# Side-chain changes in a minibinder for a flavin reductase like protein

The target was a flavin reductase like domain-containing protein from Pararhodobacter.

Target sequence: MTLVRPLQGRSEPVSAEAFRAAMRNLAGGVSIIATGRGEDRRGLTVTAVTAVTSTPPMLAVFVNQSAEAHDVIKGTGAFCVSVLAAGHVPEAALFSGQNGLKGAIRFAPQDWDSLVTGSPALTSAVANIDCELIECIGLGSHTMFLGQVIGTRCDDGAPPLIYLRAAYHTPDPLSRPSE

Starting binder sequence: SPLALGEVRVVEAEISDEIVVNIIIGNIAVADDGERTFKANVFRARKGKEIEKALSVNIVRRTEDGETVTEFRFSKDLPEAEKARIKAVLDELM

Backbone model:
Amino acid sequence: MTLVRPLQGRSEPVSAEAFRAAMRNLAGGVSIIATGRGEDRRGLTVTAVTAVTSTPPMLAVFVNQSAEAHDVIKGTGAFCVSVLAAGHVPEAALFSGQNGLKGAIRFAPQDWDSLVTGSPALTSAVANIDCELIECIGLGSHTMFLGQVIGTRCDDGAPPLIYLRAAYHTPDPLSRPSE
Amino acid sequence: SPLALGEVRVVEAEISDEIVVNIIIGNIAVADDGERTFKANVFRARKGKEIEKALSVNIVRRTEDGETVTEFRFSKDLPEAEKARIKAVLDELM
Repeated sequence: MTLVRPLQGRSEPVSAEAFRAAMRNLAGGVSIIATGRGEDRRGLTVTAVTAVTSTPPMLAVFVNQSAEAHDVIKGTGAFCVSVLAAGHVPEAALFSGQNGLKGAIRFAPQDWDSLVTGSPALTSAVANIDCELIECIGLGSHTMFLGQVIGTRCDDGAPPLIYLRAAYHTPDPLSRPSE
Repeated sequence: SPLALGEVRVVEAEISDEIVVNIIIGNIAVADDGERTFKANVFRARKGKEIEKALSVNIVRRTEDGETVTEFRFSKDLPEAEKARIKAVLDELM
């Protein structure tokens, strides 16, 4: 435990511009976070997903408080992370709002099912990671949602989608993996 | 210019006096022989009304004997006239 003085004398943070300029160099796997059922389904494209621990299995996602999915996750207490493959660029664009569409119409029934929580899961994703919400913490413009992983589905052969320097990529290994 | 691997294009198009579509299309693969694969998400509505149908179109474009061949696969049935107009819009976007 640390008793903290007022933070007078603390170094100035960098500008938001300098921060974004640095952060664009951090390659991120692309996922869609989805929640809700029926007409209440909402989702958004993110890169801010991280494993927390495997015992028990937990992950964290970071969601802009302005996203329509934000309050739905709080209300349902559940969400599914669909890890995108290289062929999912149109889905990444759709769930980033590039054509202005919102809400449940974006969940084409031939492309989405569910695992355990009922949260939408992209059937062709590299992986689906279905979560019950443990905790949410407001952090400025974003909320961290901590999830207990209660269901998974994987497709090991699908090449993942990467976002780096405002462009989509798919990785090639530096050396061939052993079988 | 042709739609490059990993790029998307978005359009809203009137396909009849009554029907509008909103389309997101992406080039999702280019094979070694030059065959290109696209996927489009298509959202159909009557003008001024809410979206009433969402579907996908998978598209393969290749060269056979010096001729461009494009094959479209719709995830749902639509009237043939509407499919023809959607194919024309997609073709312009690719």

All structures and shifts in binding were predicted by computation, and none was checked by experiment.

1. Changing binder phenylalanine 43 to glutamine and serine 75 to aspartate appeared highly detrimental to predicted binding. In the starting design, the first reference, Phe43 lay against target Leu94, Leu101 and Ile105, while Ser75 hydrogen-bonded to target Gln110. The variant could not be placed reliably on the target and was dropped. Losing the ring from a hydrophobic patch was a plausible cause, but the two changes were not separated.

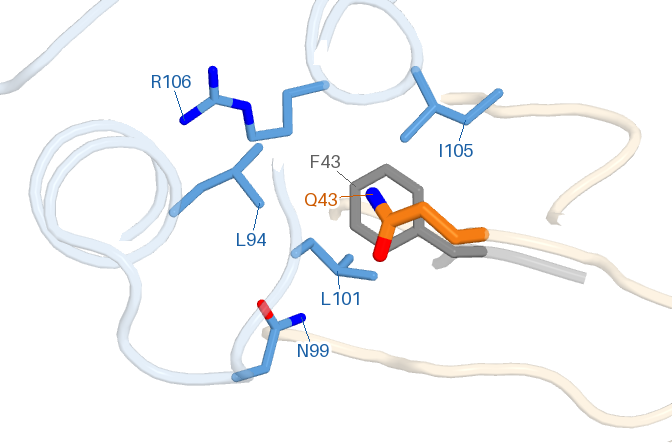
Phenylalanine 43 (gray) to glutamine (orange), with target Leu94, Leu101 and Ile105 in blue. Here and below, any dashes link polar atoms that lie close in one sampled model; only those that persist from model to model count as bonds in the text.

2. Within the binder, changing serine 56 to valine and serine 75 to tyrosine increased predicted affinity. On strand 4, Val56 rested against target Gln110, which serine had only grazed. In a loop, Tyr75 kept contact with the same glutamine but gave up the hydrogen bond. Fuller packing around Gln110 may have helped, although neither change could be credited alone. This variant became the reference.

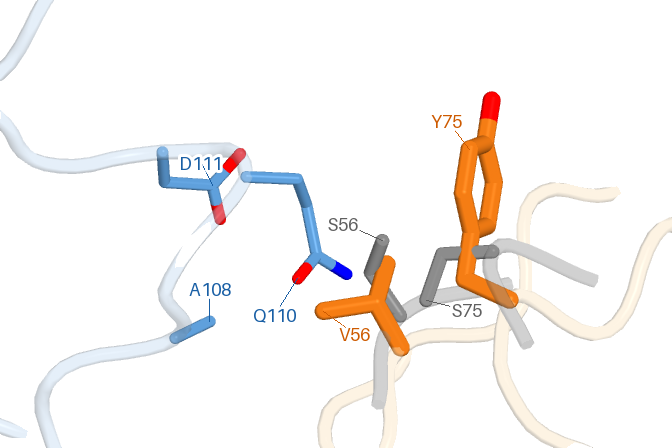
Serine 56 to valine and serine 75 to tyrosine, with target Ala108, Gln110 and Asp111.

3. The isoleucine 28 to glutamine variant of the binder lost affinity in the prediction. On strand 2, Ile28 had sat against target Gly87 and Pro90. Glutamine kept both contacts and added a hydrogen bond to the Gly87 backbone, while binder Ile24 exchanged target Ala93 for Leu101. The new bond perhaps failed to repay the cost of taking an amide out of water, and isoleucine stayed.

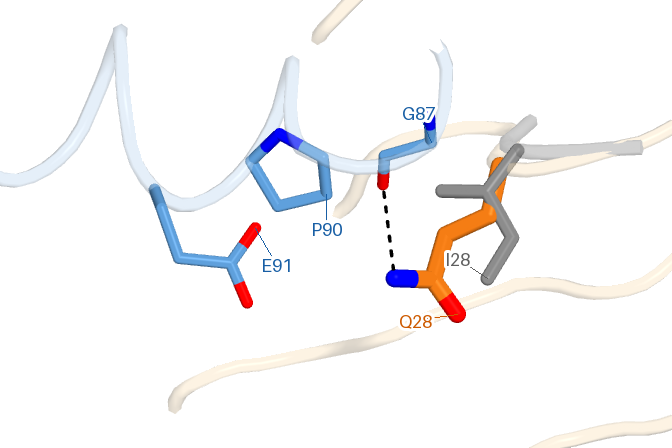
Isoleucine 28 to glutamine, with target Gly87, Pro90 and Glu91.

4. Changing binder valine 8 to tyrosine appeared beneficial to modelled binding. On strand 1, tyrosine preserved valine's contacts with target Val89 and Ala93 and reached farther, touching and hydrogen-bonding to Gln98. Binder Val10 also gained contact with Gln98, and binder Asn22 formed a hydrogen bond with target Asn99. A ring tipped with a hydroxyl seemed to suit this nonpolar surface and its polar edge. The variant became the reference.

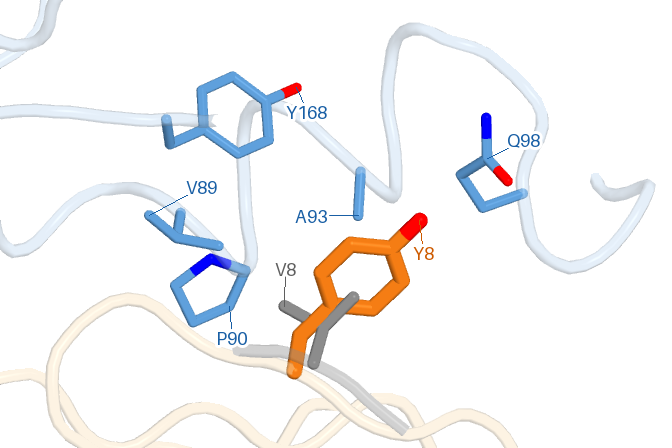
Valine 8 to tyrosine, with target Val89, Ala93 and Gln98.

5. Within the binder, the asparagine 22 to threonine change left predicted affinity about the same. This strand 2 residue gave up its hydrogen bond and contact with target Asn99 and met Leu101 instead. Binder Tyr8 and Val10 lost target Gln98, while binder Ile24 and Phe43 gained target Leu101 and Arg106, respectively. Gains and losses may have balanced, and the reference kept Asn22.

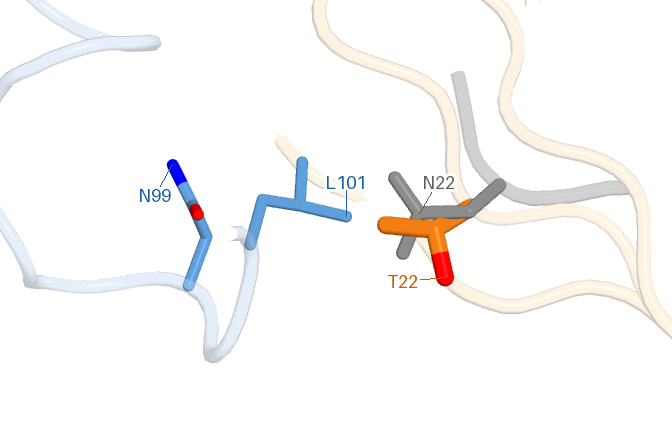
Asparagine 22 to threonine, with target Asn99 and Leu101.

6. The binder variant combining glycine 6 to tyrosine with asparagine 22 to tyrosine was predicted to lose affinity. On strand 1, Tyr6 reached target Ala86 and Thr170, whereas glycine had hardly met the target. Tyr22 lost the hydrogen bond to target Asn99 and only brushed Leu101. Contacts elsewhere shifted as in the neutral threonine variant, so those shifts alone did not explain the decline. Neither tyrosine could be blamed separately, and neither was kept.

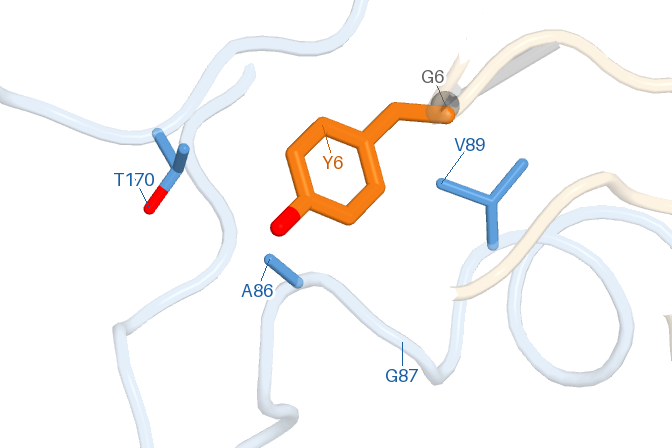
Glycine 6 to tyrosine, with target Ala86, Val89 and Thr170.

7. Changing binder isoleucine 28 to arginine appeared detrimental to computed binding. Arginine hydrogen-bonded to the backbone of target Gly87 and formed a salt bridge with Glu91, but no longer covered Pro90. Binder Val10 and Asn22 also lost target Gln98 and Asn99, respectively. As with glutamine, added polar bonds seemed a poor trade for the fit of a branched hydrocarbon. The reference retained Ile28.

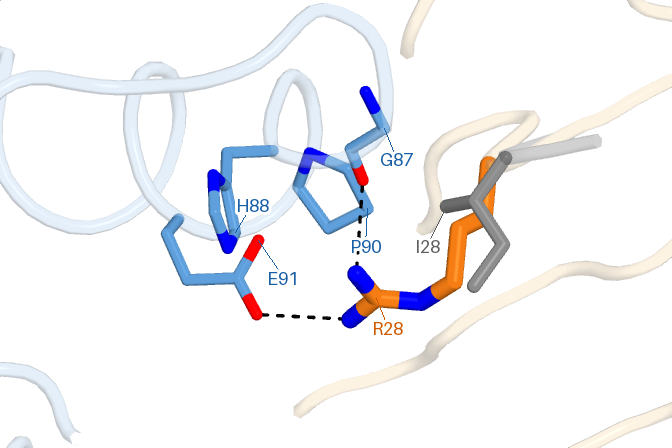
Isoleucine 28 to arginine, with target Gly87, Pro90 and Glu91.

8. Within the binder, the asparagine 22 to glutamine change sharply decreased predicted affinity. With one more methylene, the amide no longer hydrogen-bonded to target Asn99 and only skimmed that residue and Leu101. Threonine had lost the same bond without penalty, so the longer side chain may have fitted poorly, although the contacts did not explain so large a drop. The change was discarded.

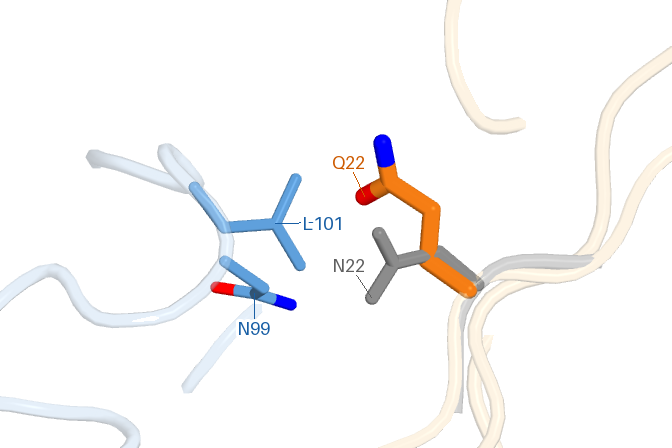
Asparagine 22 to glutamine, with target Asn99 and Leu101.

9. The valine 10 to asparagine variant of the binder lost much of its predicted affinity. On strand 1, valine had nestled against target Gln98 and Asn99, whereas asparagine scarcely reached Asn99. Binder Asn22 also lost its bond to Asn99, and binder Ile24 left target Ala93. Valine, whose branched shape favors strands, probably supported this part of the interface, even though its partners were polar. It was retained.

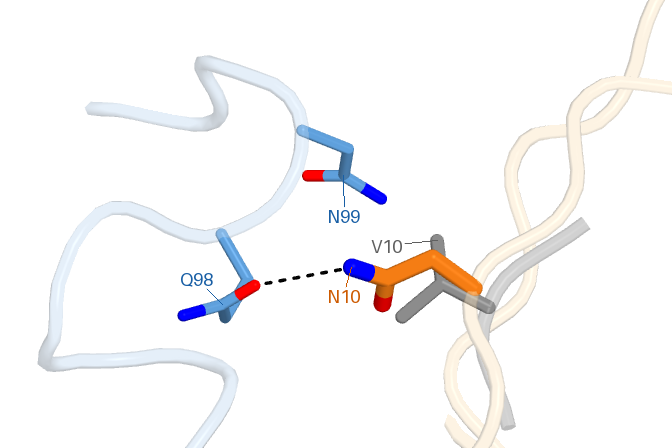
Valine 10 to asparagine, with target Gln98 and Asn99.

10. Changing binder asparagine 22 to arginine appeared strongly detrimental to predicted binding. Arginine hydrogen-bonded to the backbone of target Asn99 and lay along Leu101, but lacked asparagine's close fit against Asn99. Binder Tyr8 and Val10 lost their packing with target Gln98, and binder Ile24 lost target Ala93. The result again suggested that a long side chain was hard to accommodate here, and the reference stood.

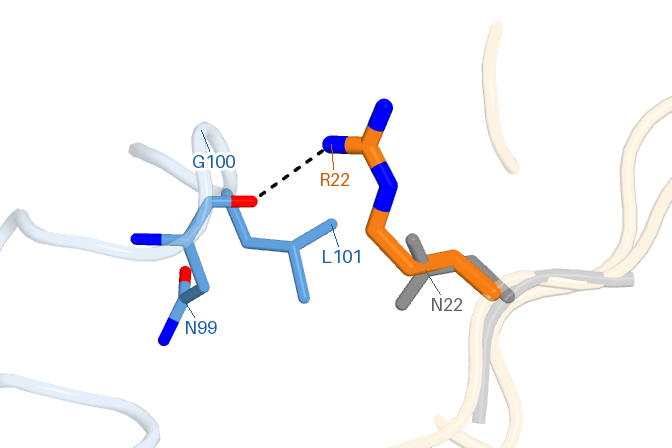
Asparagine 22 to arginine, with target Asn99, Gly100 and Leu101.

11. Within the binder, the asparagine 41 to lysine change increased computed affinity. On strand 3, asparagine had made only glancing contact with target Pro90, Glu91 and Leu94. Lysine pressed against all three and formed salt bridges with Glu91 and Asp111, its hydrocarbon stem and charged tip apparently suiting this mixed surface. Binder Lys39 gave up target Asp111 for Pro90 and a hydrogen bond to the Gly87 backbone. Binder Tyr8 gained target Tyr168, while binder Phe43 and Ala54 drew away from target Ile105. This variant became the reference.

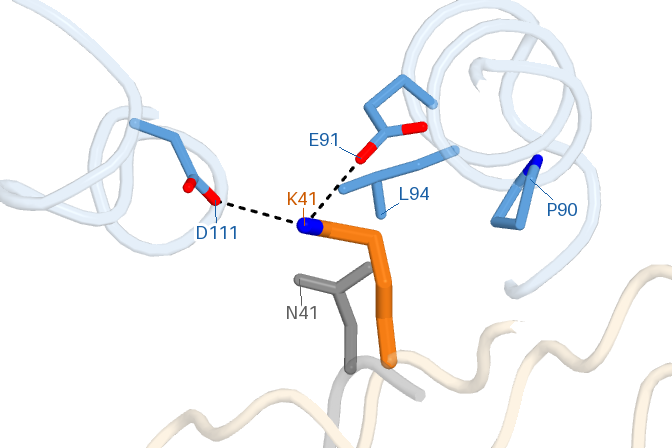
Asparagine 41 to lysine, with target Pro90, Glu91, Leu94 and Asp111.

12. The lysine 41 to glutamine variant of the binder lost affinity in the model. Glutamine kept only the contact with target Pro90, forfeiting both salt bridges and the packing against Glu91 and Leu94. The surrounding shifts that had accompanied lysine were reversed. Two neutral amides had now fared worse than lysine, which suggested that positive charge and reach mattered here. Lys41 stayed.

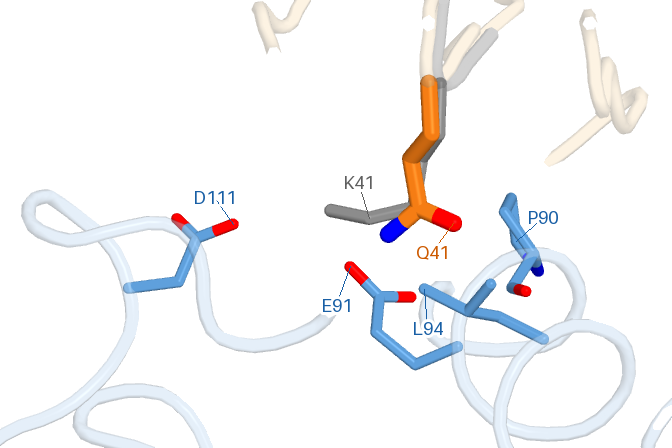
Lysine 41 to glutamine, with target Pro90, Glu91, Leu94 and Asp111.

13. Changing binder asparagine 22 to arginine, now with Lys41 present, appeared detrimental to modelled binding. In this reference, Asn22 hydrogen-bonded to both the backbone and the side chain of target Asn99. Arginine kept the backbone bond and touched Leu101, while binder Tyr8 and Val10 lost target Gln98 and binder Ala54 regained target Ile105. The penalty was milder than before, but arginine was disfavored in both settings and was not adopted.

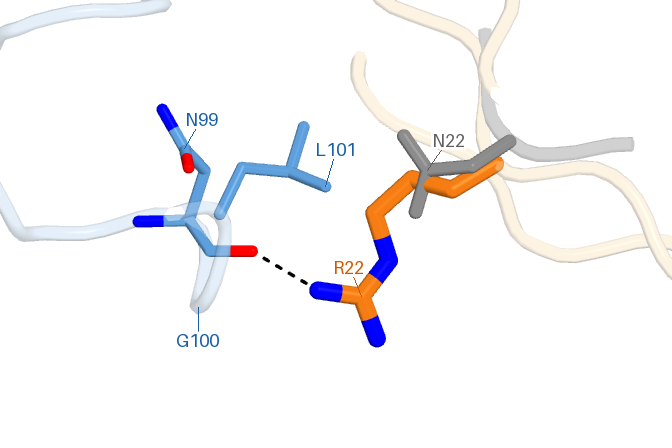
Asparagine 22 to arginine, with target Asn99, Gly100 and Leu101.

14. Within the binder, the tyrosine 8 to proline change greatly decreased predicted affinity. Proline still met target Val89 and Ala93 but lost Tyr168 and Gln98, including the hydrogen bond. Valine had made the same limited contacts, so proline may have carried a further cost: it lacks a backbone amide hydrogen and tends to distort strands. The reference kept Tyr8.

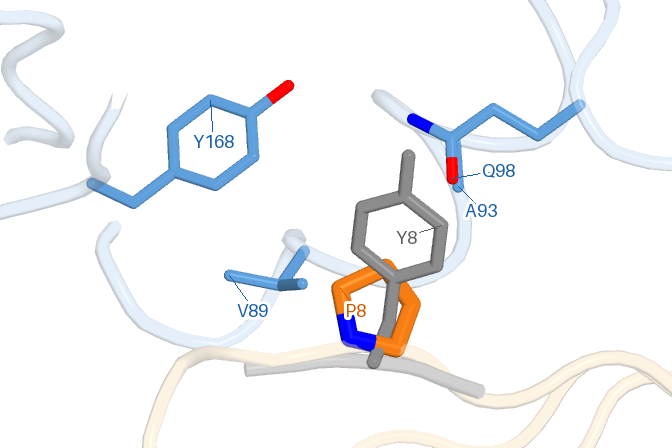
Tyrosine 8 to proline, with target Val89, Ala93, Gln98 and Tyr168.

15. The lysine 39 to tyrosine variant of the binder suffered a large loss of predicted affinity. On strand 3, Lys39 had hydrogen-bonded to the backbone of target Gly87, leaned on Pro90 and formed a salt bridge with Glu91. The variant gave no dependable arrangement of the complex, so its contacts were unknown. A rigid, neutral ring presumably could not replace a flexible, charged chain, and lysine was retained.

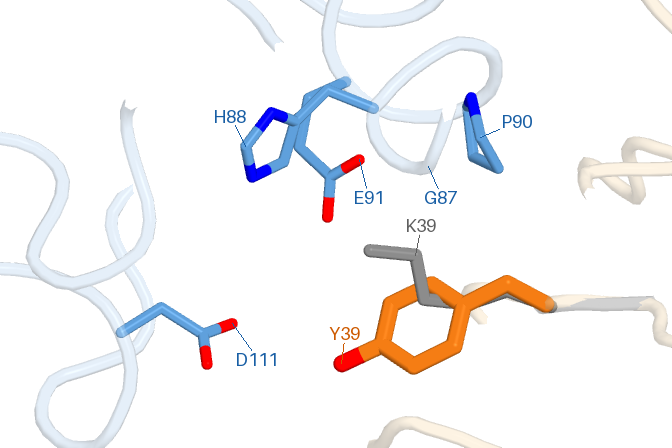
Lysine 39 to tyrosine, overlaid on the reference's pose, with target Gly87, Pro90 and Glu91.

16. Changing binder alanine 54 to glutamate appeared highly detrimental to predicted binding. On strand 4, glutamate made fuller contact with target Ile105 than alanine had, and binder Lys53 gained target Leu101 and a hydrogen bond to the Asn99 backbone. However, binder Ile51 lost target Leu101 and Ile105, and binder Ile24 lost target Ala93. A charge beside this hydrophobic patch may have disrupted more valuable packing than it added. The change was dropped.

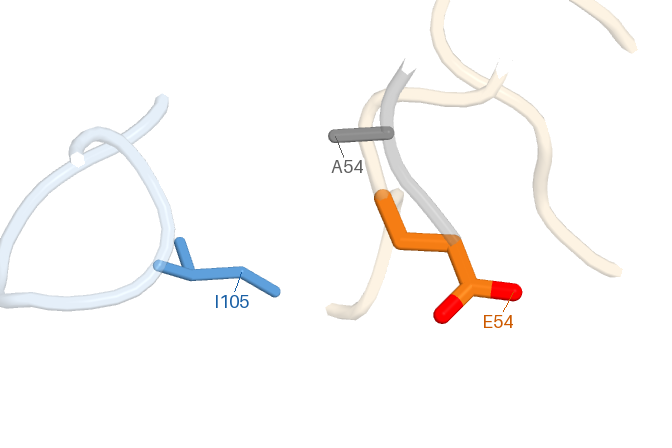
Alanine 54 to glutamate, with target Ile105.

The best design was variant 11, which was predicted to bind far better than the starting binder. It carried valine 8 to tyrosine, asparagine 41 to lysine, serine 56 to valine and serine 75 to tyrosine.

Final binder sequence: SPLALGEYRVVEAEISDEIVVNIIIGNIAVADDGERTFKAKVFRARKGKEIEKALVVNIVRRTEDGETVTEFRFYKDLPEAEKARIKAVLDELM

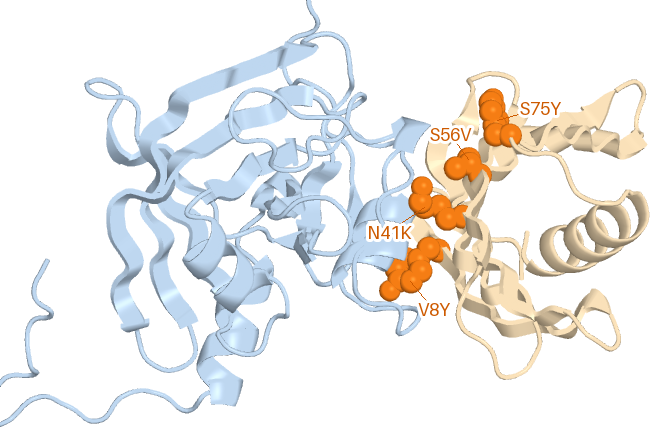
The final complex, with the target in pale blue, the binder in pale orange and the side chains that differ from the start as orange spheres.

The predictions favored a binder that covered the target's nonpolar surface with nonpolar side chains. Binder Ile24 and Ile28 lay around target Pro90, binder Phe43 over target Leu94 and Leu101, and binder Ile51 over target Leu101 and Ile105. Beside these, lysines were favored at binder positions 39 and 41, facing target Glu91 and, for Lys41, Asp111. Near target Gln98 and Asn99, the preferred binder residues were tyrosine at 8, valine at 10 and a compact asparagine or threonine at 22. Binder Val56 and Tyr75 were favored as a pair, and both met target Gln110 when introduced.

The predictions disfavored long side chains at binder position 22, polar replacements at 10 and 28, proline at 8, neutral replacements for the two lysines, and glutamate at 54. A new hydrogen bond or salt bridge was not enough by itself: at positions 8 and 41, where such bonds accompanied a gain in predicted affinity, the side chain also packed more fully against the target.